# Fitting a nanobody to a bacterial phosphoesterase

A proline sits where a loop runs into a strand on our target, a phosphoesterase from the Terrabacteria group. Around it lies the site for our binder, a nanobody: a mix of hydrophobic side chains, polar groups and accessible backbone. Every structure and binding change described here is a computational prediction, and none has been measured.

Target sequence: MATIGVLSDTHLPKKGPQLPGIVLDKLQGVDLILHAGDLTTVSVLQSLTQIAPVQAVAGNVDPPELAAQLGWTRIVNVAGNRIGLTHGHLGHGKSTPERAWNTFAGQRTDIIIFGHSHISHEEWRDGVLLLNPGSPTDKRRQPNFSFCLLHISQQIEIEWVFFV

Starting nanobody: EVQLVESGGGLVQPGGSLRLSCAASGFTVSKYAVGWFRQAPGQEREFVAWIIGRADITYYSDSAKGRFTISRDNAKNTVYLQMNSLKPEDTGVYFCAKGNPRSSNREGFNSWGQGTQVTVSS

Predicted structure:
């Protein structure tokens, strides 16, 4: 079993000086952390890498230097599952989930993780989990801040973390 | 003391296969990231693949995807790189490294082996 921390759209330092304590506490002991973009500073990556290895992509408001370092898409293999990571601001489609979906068209994926909208999203489409963890720091009009943990073995289980 | 010893390199024809081994001591391969990198003459060291954690989490460079497979044997404390469909462009010295990958796949690797030569030519 692999445990994966999944977050997006942290927008620090604008949305606070550091990641919330609940994020750091819940991420303790995970095998990998995935960040779907809009960090927006290297210090977010530095904080997360003290907990676990991190794989991240850039979002639309990340600085150009950081975006060049991170890139726009990644595919990570976890316990036989292919996880596509993208922000959801690029590609074809009128909605964020559609842009994320179309980003990996023609590639085999089991999970697609995206961000951008700050809206938690859990959808199974054609056997693929389409997942947006929401934002742990910038909930916009959502009732809660959010992120999630993926527990991956023979099955994929999502542990949502919602907080105020 | 951390040590990483690569083996399995050699001369191979285009389209051939090689399996590289990275025997590790001084740390447990299932507890860290272990990566393969390569360096052609006159070029910078280039990321190939890494494997991390107890759950075989893997990541590949674009040049390695579909042709190379990273794996490990925890009982032997050894990481492997199976290289198939080899091309002349794959020629270089292959290094094994221990670390913790960050935003850049090159950064975070702090312990390196001495390398093993792979030559792909007819």
């Amino acid at each position: 079993m692999a445990t994966i921390g999944v977050l997006s759209d942290t927008h620090l330092p604008k949305k606070g000086p550091q990641l919330p304590g609940i994020v750091l506490d819940k991420l303790q002991g995970v095998d990998l952390i995935l960040h779907a973009g809009d960090l927006t500073t290297v210090s977010v990556l530095q904080s997360l890498t003290q907990i676990a290895p991190v794989q991240a992509v850039a979002g639309n408001v990340d600085p150009p230097e950081l975006a060049a370092q991170l890139g726009w898409t990644r595919i990570v293999n976890v316990a036989g599952n292919r996880i596509g990571l993208t922000h959801g601001h690029l590609g074809h489609g009128k909605s964020t989930p559609e842009r994320a979906w179309n980003t990996f068209a023609g590639q085999r994926t089991d999970i697609i993780i995206f961000g951008h909208s700050h809206i938690s999203h859990e959808e199974w489409r054609d056997g693929v989990l389409l997942l947006n963890p929401g934002s742990p720091t910038d909930k916009r009009r959502q009732p809660n801040f959010s992120f999630c943990l993926l527990h991956i073995s023979q099955q994929i289980e999502i542990e949502w973390v919602f907080f105020v | 003391e951390v040590q990483l010893v690569e083996s399995g390199g050699g001369l191979v024809q285009p389209g051939g296969s090689l399996r590289l081994s990275c025997a590790a001591s001084g740390f447990t391969v299932s507890k860290y990231a272990v990566g393969w990198f390569r360096q052609a003459p006159g070029q910078e060291r280039e990321f190939v693949a890494w494997i991390i954690g107890r759950a075989d989490i893997t990541y590949y460079s674009d040049s390695a995807k579909g042709r190379f497979t990273i794996s490990r044997d925890n009982a032997k404390n050894t990481v492997y790189l199976q290289m198939n469909s080899l091309k002349p462009e794959d020629t270089g010295v292959y290094f094994c490294a221990k670390g913790n990958p960050r935003s850049s796949n090159r950064e975070g690797f702090n312990s390196w082996g001495q390398g093993t030569q792979v030559t792909v030519s007819s």

Residues are numbered sequentially along each chain, without an antibody numbering scheme. In the starting model, the binder's CDR2 loop supplies most of the interface. Its Trp50 rests on target Gln55, Ile52 on target Pro53, and Ile57 against target Asp31, Leu32 and Val78, while Thr58 hydrogen-bonds with target Asn77. Each round compares a variant with the reference, meaning the best design so far.

Round 1. Q: Is Y59D+S103Y worse at binding than the reference? A: Yes, it is predicted to be far worse. Binder Tyr59 in CDR2 lies against target Ile75 and Val76, and Ser103 in CDR3 hydrogen-bonds through its backbone to target Arg74. The variant has no reliable placement on the target. A charge beside hydrophobic residues could be responsible, as could the extra bulk at 103.

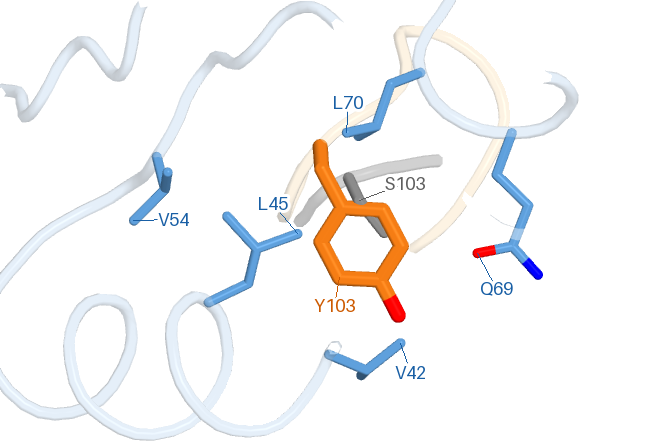
S103Y near target Val54, Gln69 and Leu70, with the old side chain in gray, the new one in orange and target residues in blue. Here and below, any dashes link polar atoms that lie close in one sampled model; some don't hold up in repeat predictions, and the text doesn't count them.

Round 2. Q: Does binding go down after N105Y? A: Yes, predicted binding drops. Binder Asn105 in CDR3 only grazes target Gln55 and Arg74, and with tyrosine there the nanobody's position becomes uncertain. An aromatic ring may be awkward to fit beside these polar side chains.

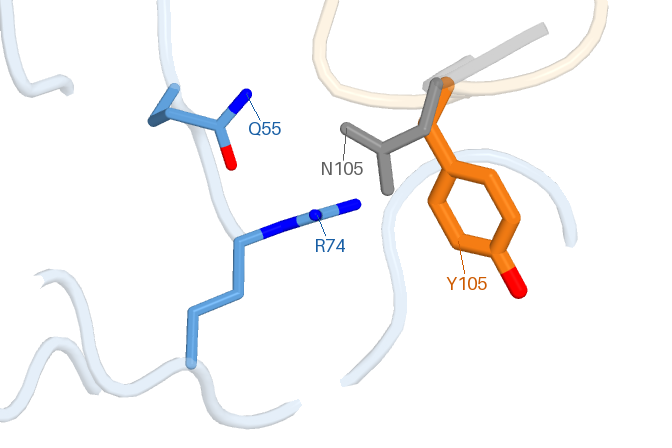
N105Y beside target Gln55 and Arg74.

Round 3. Q: Would Y59Q+N100W be preferred over the reference for engaging the target? A: No, the reference is expected to bind far better. Glutamine removes the binder ring covering target Ile75 and Val76, while tryptophan enlarges a CDR3 residue that just brushes target Thr49 and Pro53. No convincing complex emerges, and either mutation could be the cause.

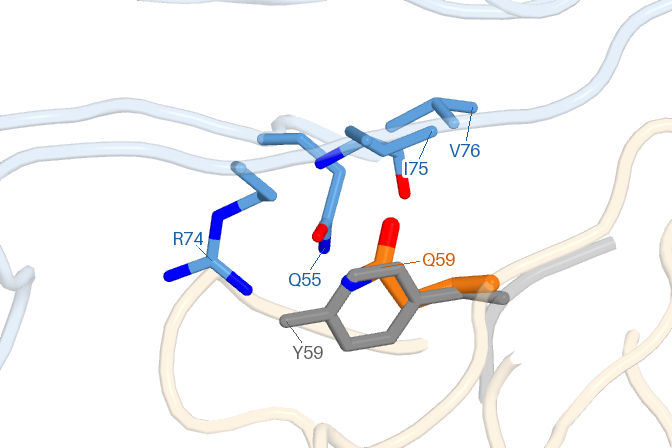
Y59Q with target Gln55, Arg74, Ile75 and Val76.

Round 4. Q: Is Y59P+P101A a weaker binder than the reference? A: Yes, much weaker in the prediction. Binder Tyr59 again gives up its ring, this time for a proline that may distort the backbone. Alanine probably loosens CDR3 where binder Pro101 skims target Pro53 and Val54. The variant cannot be placed with confidence, and the two effects cannot be separated.

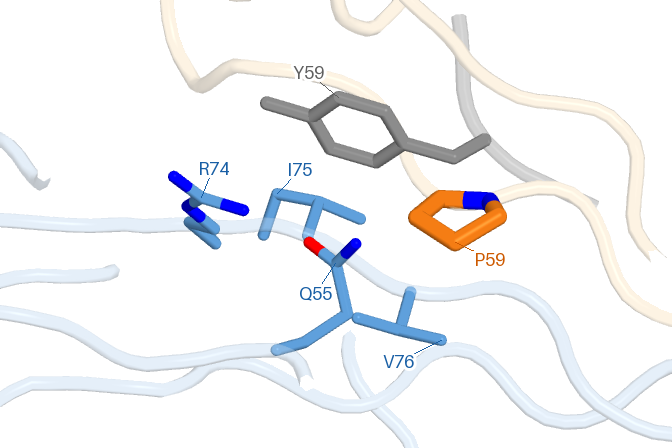
Y59P facing target Arg74, Ile75 and Val76.

Round 5. Q: After D56S+N105D, does binding fall? A: Yes, computed binding falls sharply. Both binder residues make only glancing contact, Asp56 in CDR2 with target Asn77 and Ala79, and Asn105 with target Gln55 and Arg74. Yet the variant finds no dependable orientation, a loss that such faint contacts do not explain.

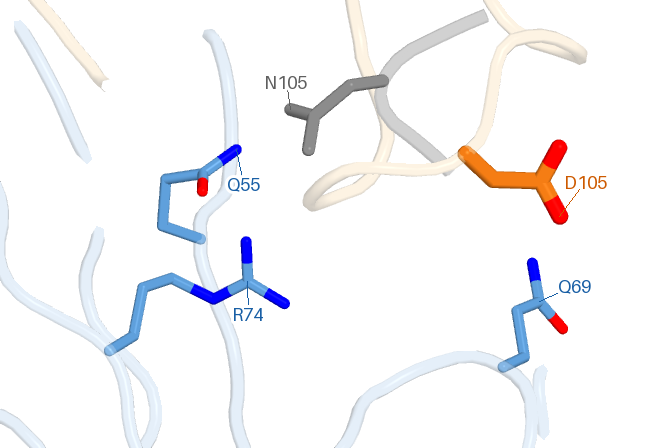
N105D among target Gln55, Gln69 and Arg74.

Round 6. Q: Would N105Q be favored over the reference? A: Yes, it is predicted to bind better. Glutamine keeps the amide of asparagine but carries it one carbon farther out, apparently enough to turn a marginal contact into a hydrogen bond with target Gln55. The backbone of binder Arg102 also gains a hydrogen bond to that residue. N105Q is carried forward into the new reference.

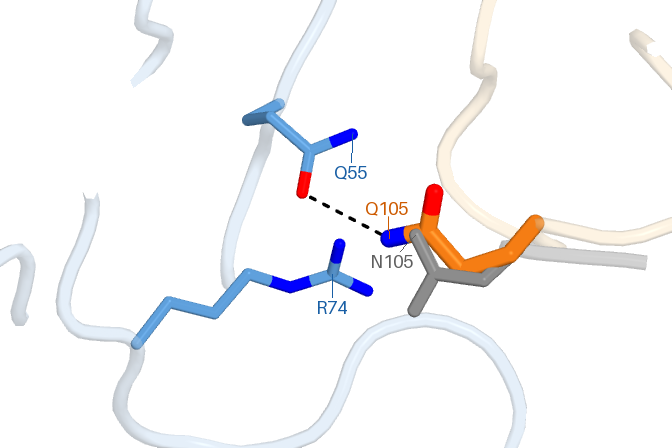
N105Q next to target Gln55 and Arg74.

Round 7. Q: Is R54K+Q105E worse at binding than the reference? A: No, their predicted binding is comparable. Binder Arg54 in CDR2 has no consistent partner, whereas lysine forms a salt bridge with target Asp31. Binder Glu105 trades the hydrogen bond to target Gln55 for a salt bridge with target Arg74. The new charge pairs may merely repay the lost bond and the cost of shedding water. The reference stays.

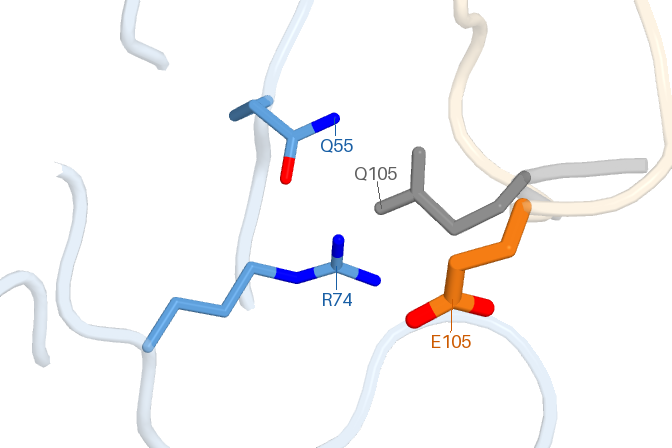
Q105E with target Gln55 and Arg74.

Round 8. Q: Does P101L+S103W lower binding? A: Yes, modelled binding is far lower. Binder Pro101 now sits against target Pro53, and the backbone of binder Ser103 bonds to target Arg74. With both replaced, the complex is poorly defined. Losing proline's rigidity or accommodating two larger side chains may pull CDR3 out of shape.

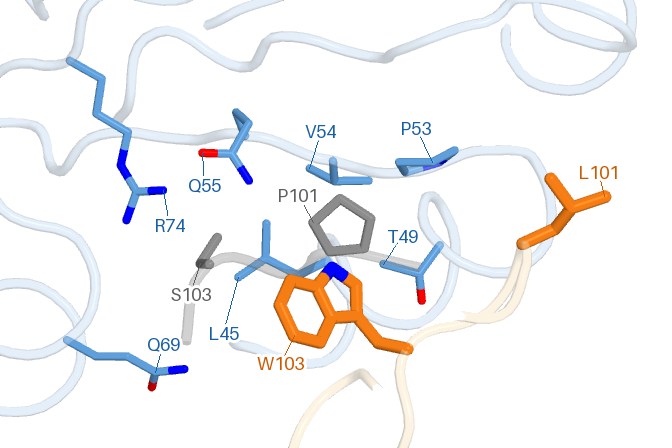
P101L+S103W with the two designs superimposed, near target Pro53, Gln69 and Arg74.

Round 9. Q: Would Q105W be the better choice for engaging the target? A: No, the reference is predicted to bind much better. Tryptophan removes the binder amide that bonds to target Gln55, and no trustworthy arrangement results. Together with the tyrosine in round 2, this suggests that position 105 is a poor home for large rings.

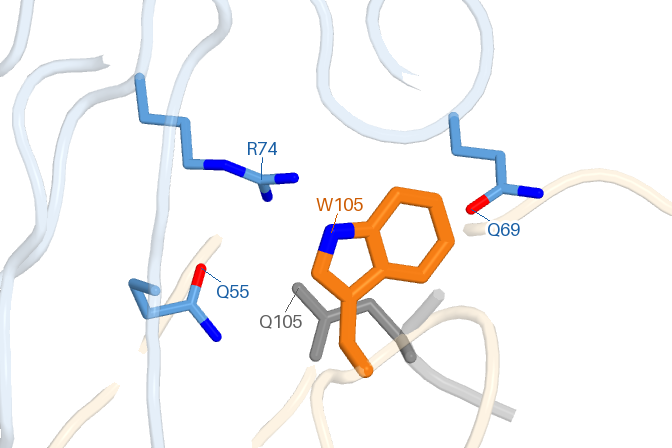
Q105W alongside target Gln55, Gln69 and Arg74.

Round 10. Q: Does P101T+R102N bind less well than the reference? A: Yes, far less well by prediction. In the reference, binder Pro101 leans on target Pro53 and the backbone of binder Arg102 bonds to target Gln55, while the variant's placement is unresolved. Asparagine could offer the same backbone bond, so an altered loop shape or the missing long side chain may be to blame.

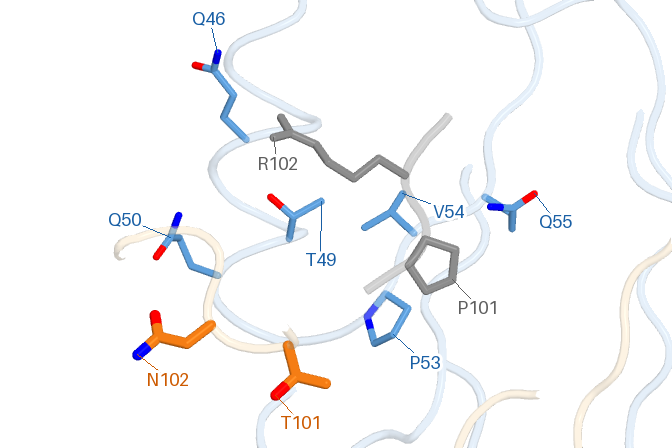
P101T+R102N in an overlay of both designs, with target Thr49, Pro53 and Gln55.

Round 11. Q: Does binding decline with D56W+I57L? A: Yes, a steep decline is predicted. Binder Ile57 nestles against target Leu32 and Val78, while binder Asp56 only skirts target Asn77, Val78 and Ala79. The variant has no clear docking position. Leucine's different branching may fit the hydrophobic patch badly, though the bulky tryptophan is an equally plausible cause.

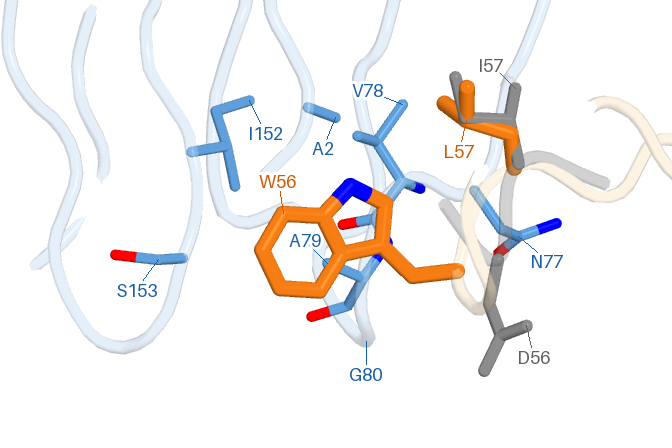
D56W+I57L with the designs superimposed, beside target Asn77, Val78 and Ala79.

Round 12. Q: Would T58H+Y59L be preferred over the reference? A: No, computed binding strongly favors the reference. Binder Thr58 pairs backbone to backbone with target Asn77, and binder Tyr59 covers target Arg74, Ile75 and Val76. The variant yields no credible complex. Histidine may disturb the pairing, or leucine may be a poor substitute for a flat ring despite being hydrophobic.

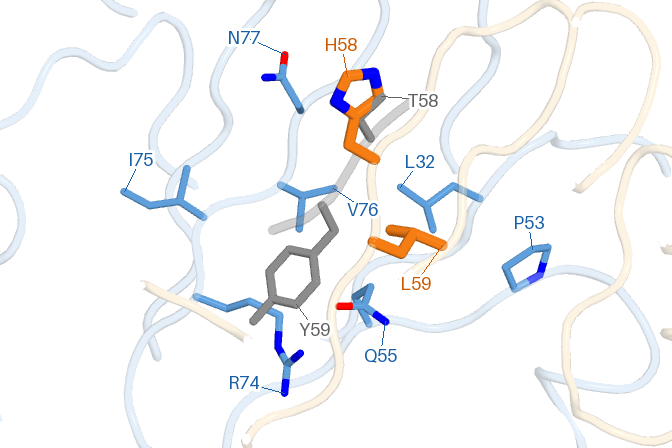
T58H+Y59L along the target strand from Arg74 to Asn77.

Round 13. Q: Is I52V worse at binding than the reference? A: Yes, it is predicted to be far worse. Binder Ile52 in CDR2 fits against target Leu32 and Pro53. Valine is just one carbon smaller, yet the nanobody no longer settles into a definite position. Since this mutation comes alone, it suggests that the patch needs isoleucine's full reach.

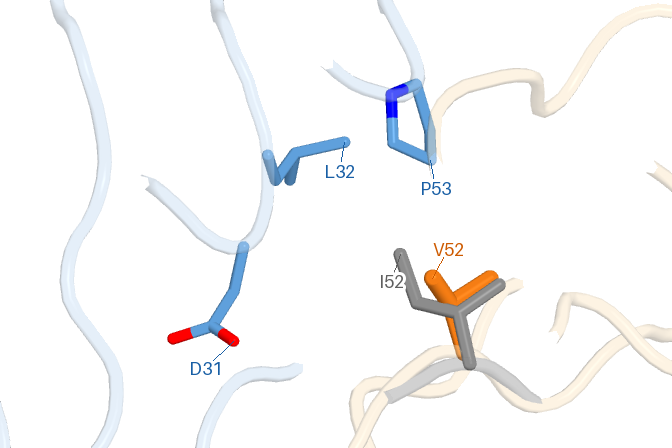
I52V in an overlay of both designs, with target Asp31, Leu32 and Pro53.

Round 14. Q: Does binding go down after Q105E alone? A: No, predicted binding stays level. Binder Glu105 loses the hydrogen bond to target Gln55 and only brushes target Arg74, so that bond seems dispensable. Glutamate and glutamine have similar lengths, hinting that size and polarity matter more here than a particular partner. The reference keeps Gln105.

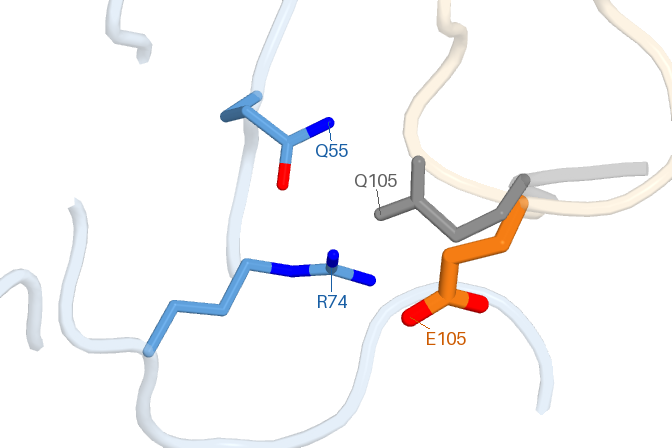
Q105E beside target Gln55 and Arg74.

Round 15. Q: Would A55Y+S104Y be favored for engaging the target? A: No, the reference is expected to bind far better. Binder Ala55 in CDR2 tucks against target Ala2, and binder Ser104 in CDR3 against target Gln69. With tyrosines at both, the binding geometry is uncertain. One or both spots probably lack room for a ring.

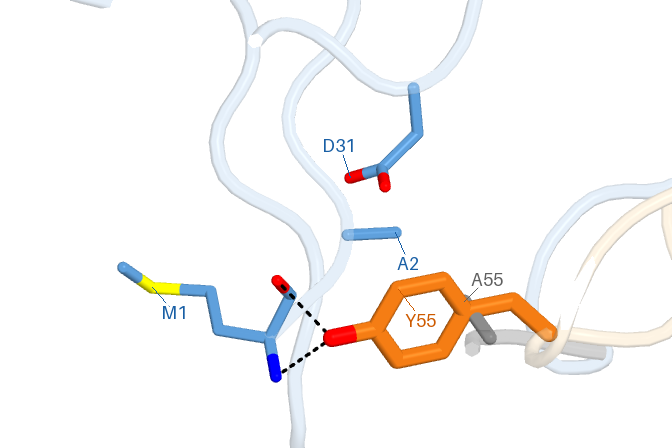
A55Y near target Met1, Ala2 and Asp31.

Round 16. Q: Is N100G+S104T a weaker binder than the reference? A: No, it is predicted to be far stronger. Binder Thr104 hydrogen-bonds to the backbone of target Val54, where serine rests on target Gln69, and binder Gly100 gives up asparagine's faint contact with target Pro53. The nanobody shifts, letting its Arg102 bond to the backbone of target Thr49 and lie across target Ala52 and Pro53. In exchange, binder Tyr59 leaves target Val76, and the backbones of binder Arg102 and Ser103 release target Gln55 and Arg74, respectively. Glycine may free the loop while threonine anchors it, but neither is tested alone. Both are carried forward.

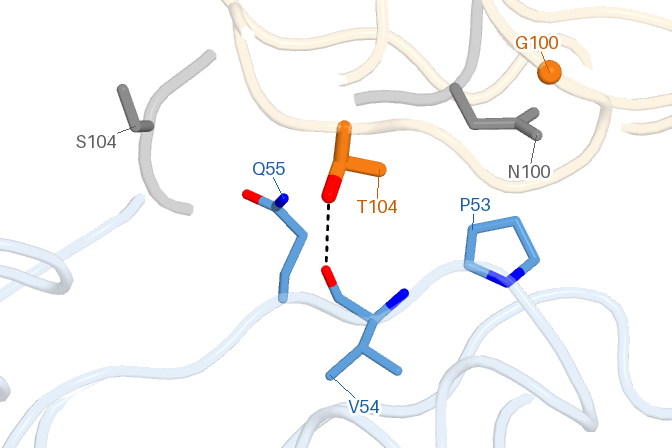
N100G+S104T with the designs superimposed, near target Pro53, Val54 and Gln55.

Round 17. Q: Does R102K reduce binding? A: No, modelled binding holds about steady. Like binder Arg102, lysine stretches over target Thr49, Gln50, Ala52 and Pro53. It also touches target Ile51, and its hydrogen bond goes to the backbone of Gln50 instead of Thr49. Either long, positive side chain seems to serve, and the reference keeps arginine.

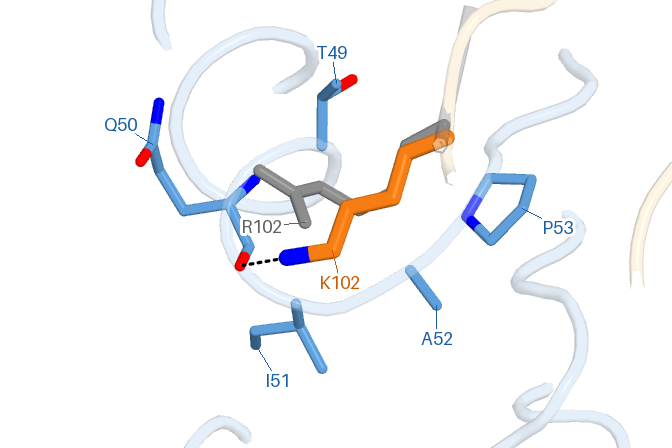
R102K along target residues Thr49 through Pro53.

The best design overall is N100G+S104T+N105Q. It is predicted to bind far better than the start, with moderate confidence in its modelled interface.

Final nanobody: EVQLVESGGGLVQPGGSLRLSCAASGFTVSKYAVGWFRQAPGQEREFVAWIIGRADITYYSDSAKGRFTISRDNAKNTVYLQMNSLKPEDTGVYFCAKGGPRSTQREGFNSWGQGTQVTVSS

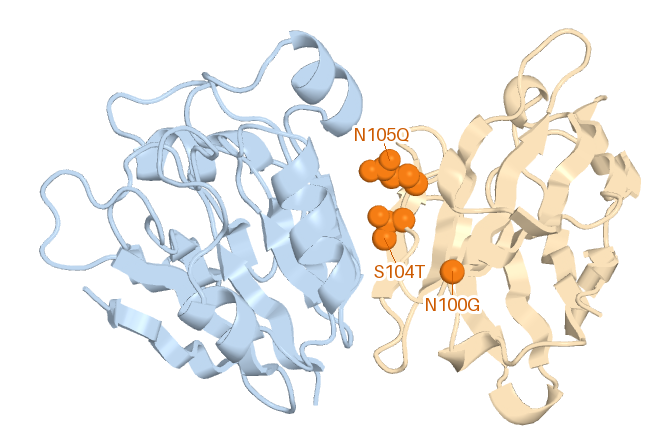
The final complex, with the target in pale blue, the binder in pale orange and side chains that differ from the start as orange spheres.

So what does this target want? In CDR2, the predictions favor a close hydrophobic fit, with binder Ile52 on target Pro53 and binder Ile57 against target Leu32 and Val78. The binder's aromatic Trp50 and Tyr59 rest on target Gln55 and Arg74, its Thr58 pairs with the backbone of target Asn77, and its Arg54 forms a salt bridge with target Asp31.

In CDR3, they favor side chains that reach the target's backbone: arginine or lysine at 102, and threonine at 104 together with glycine at 100. Glutamine or glutamate suits 105 before the nanobody shifts, although that position is not among the final model's main contacts.

The predictions argue most directly against shortening binder Ile52 or putting a large ring at 105. Replacing binder Tyr59 or Pro101, or adding aromatic bulk at 55, 56, 100, 103 or 104, also fares badly, but those warnings rest on paired mutations and are less certain.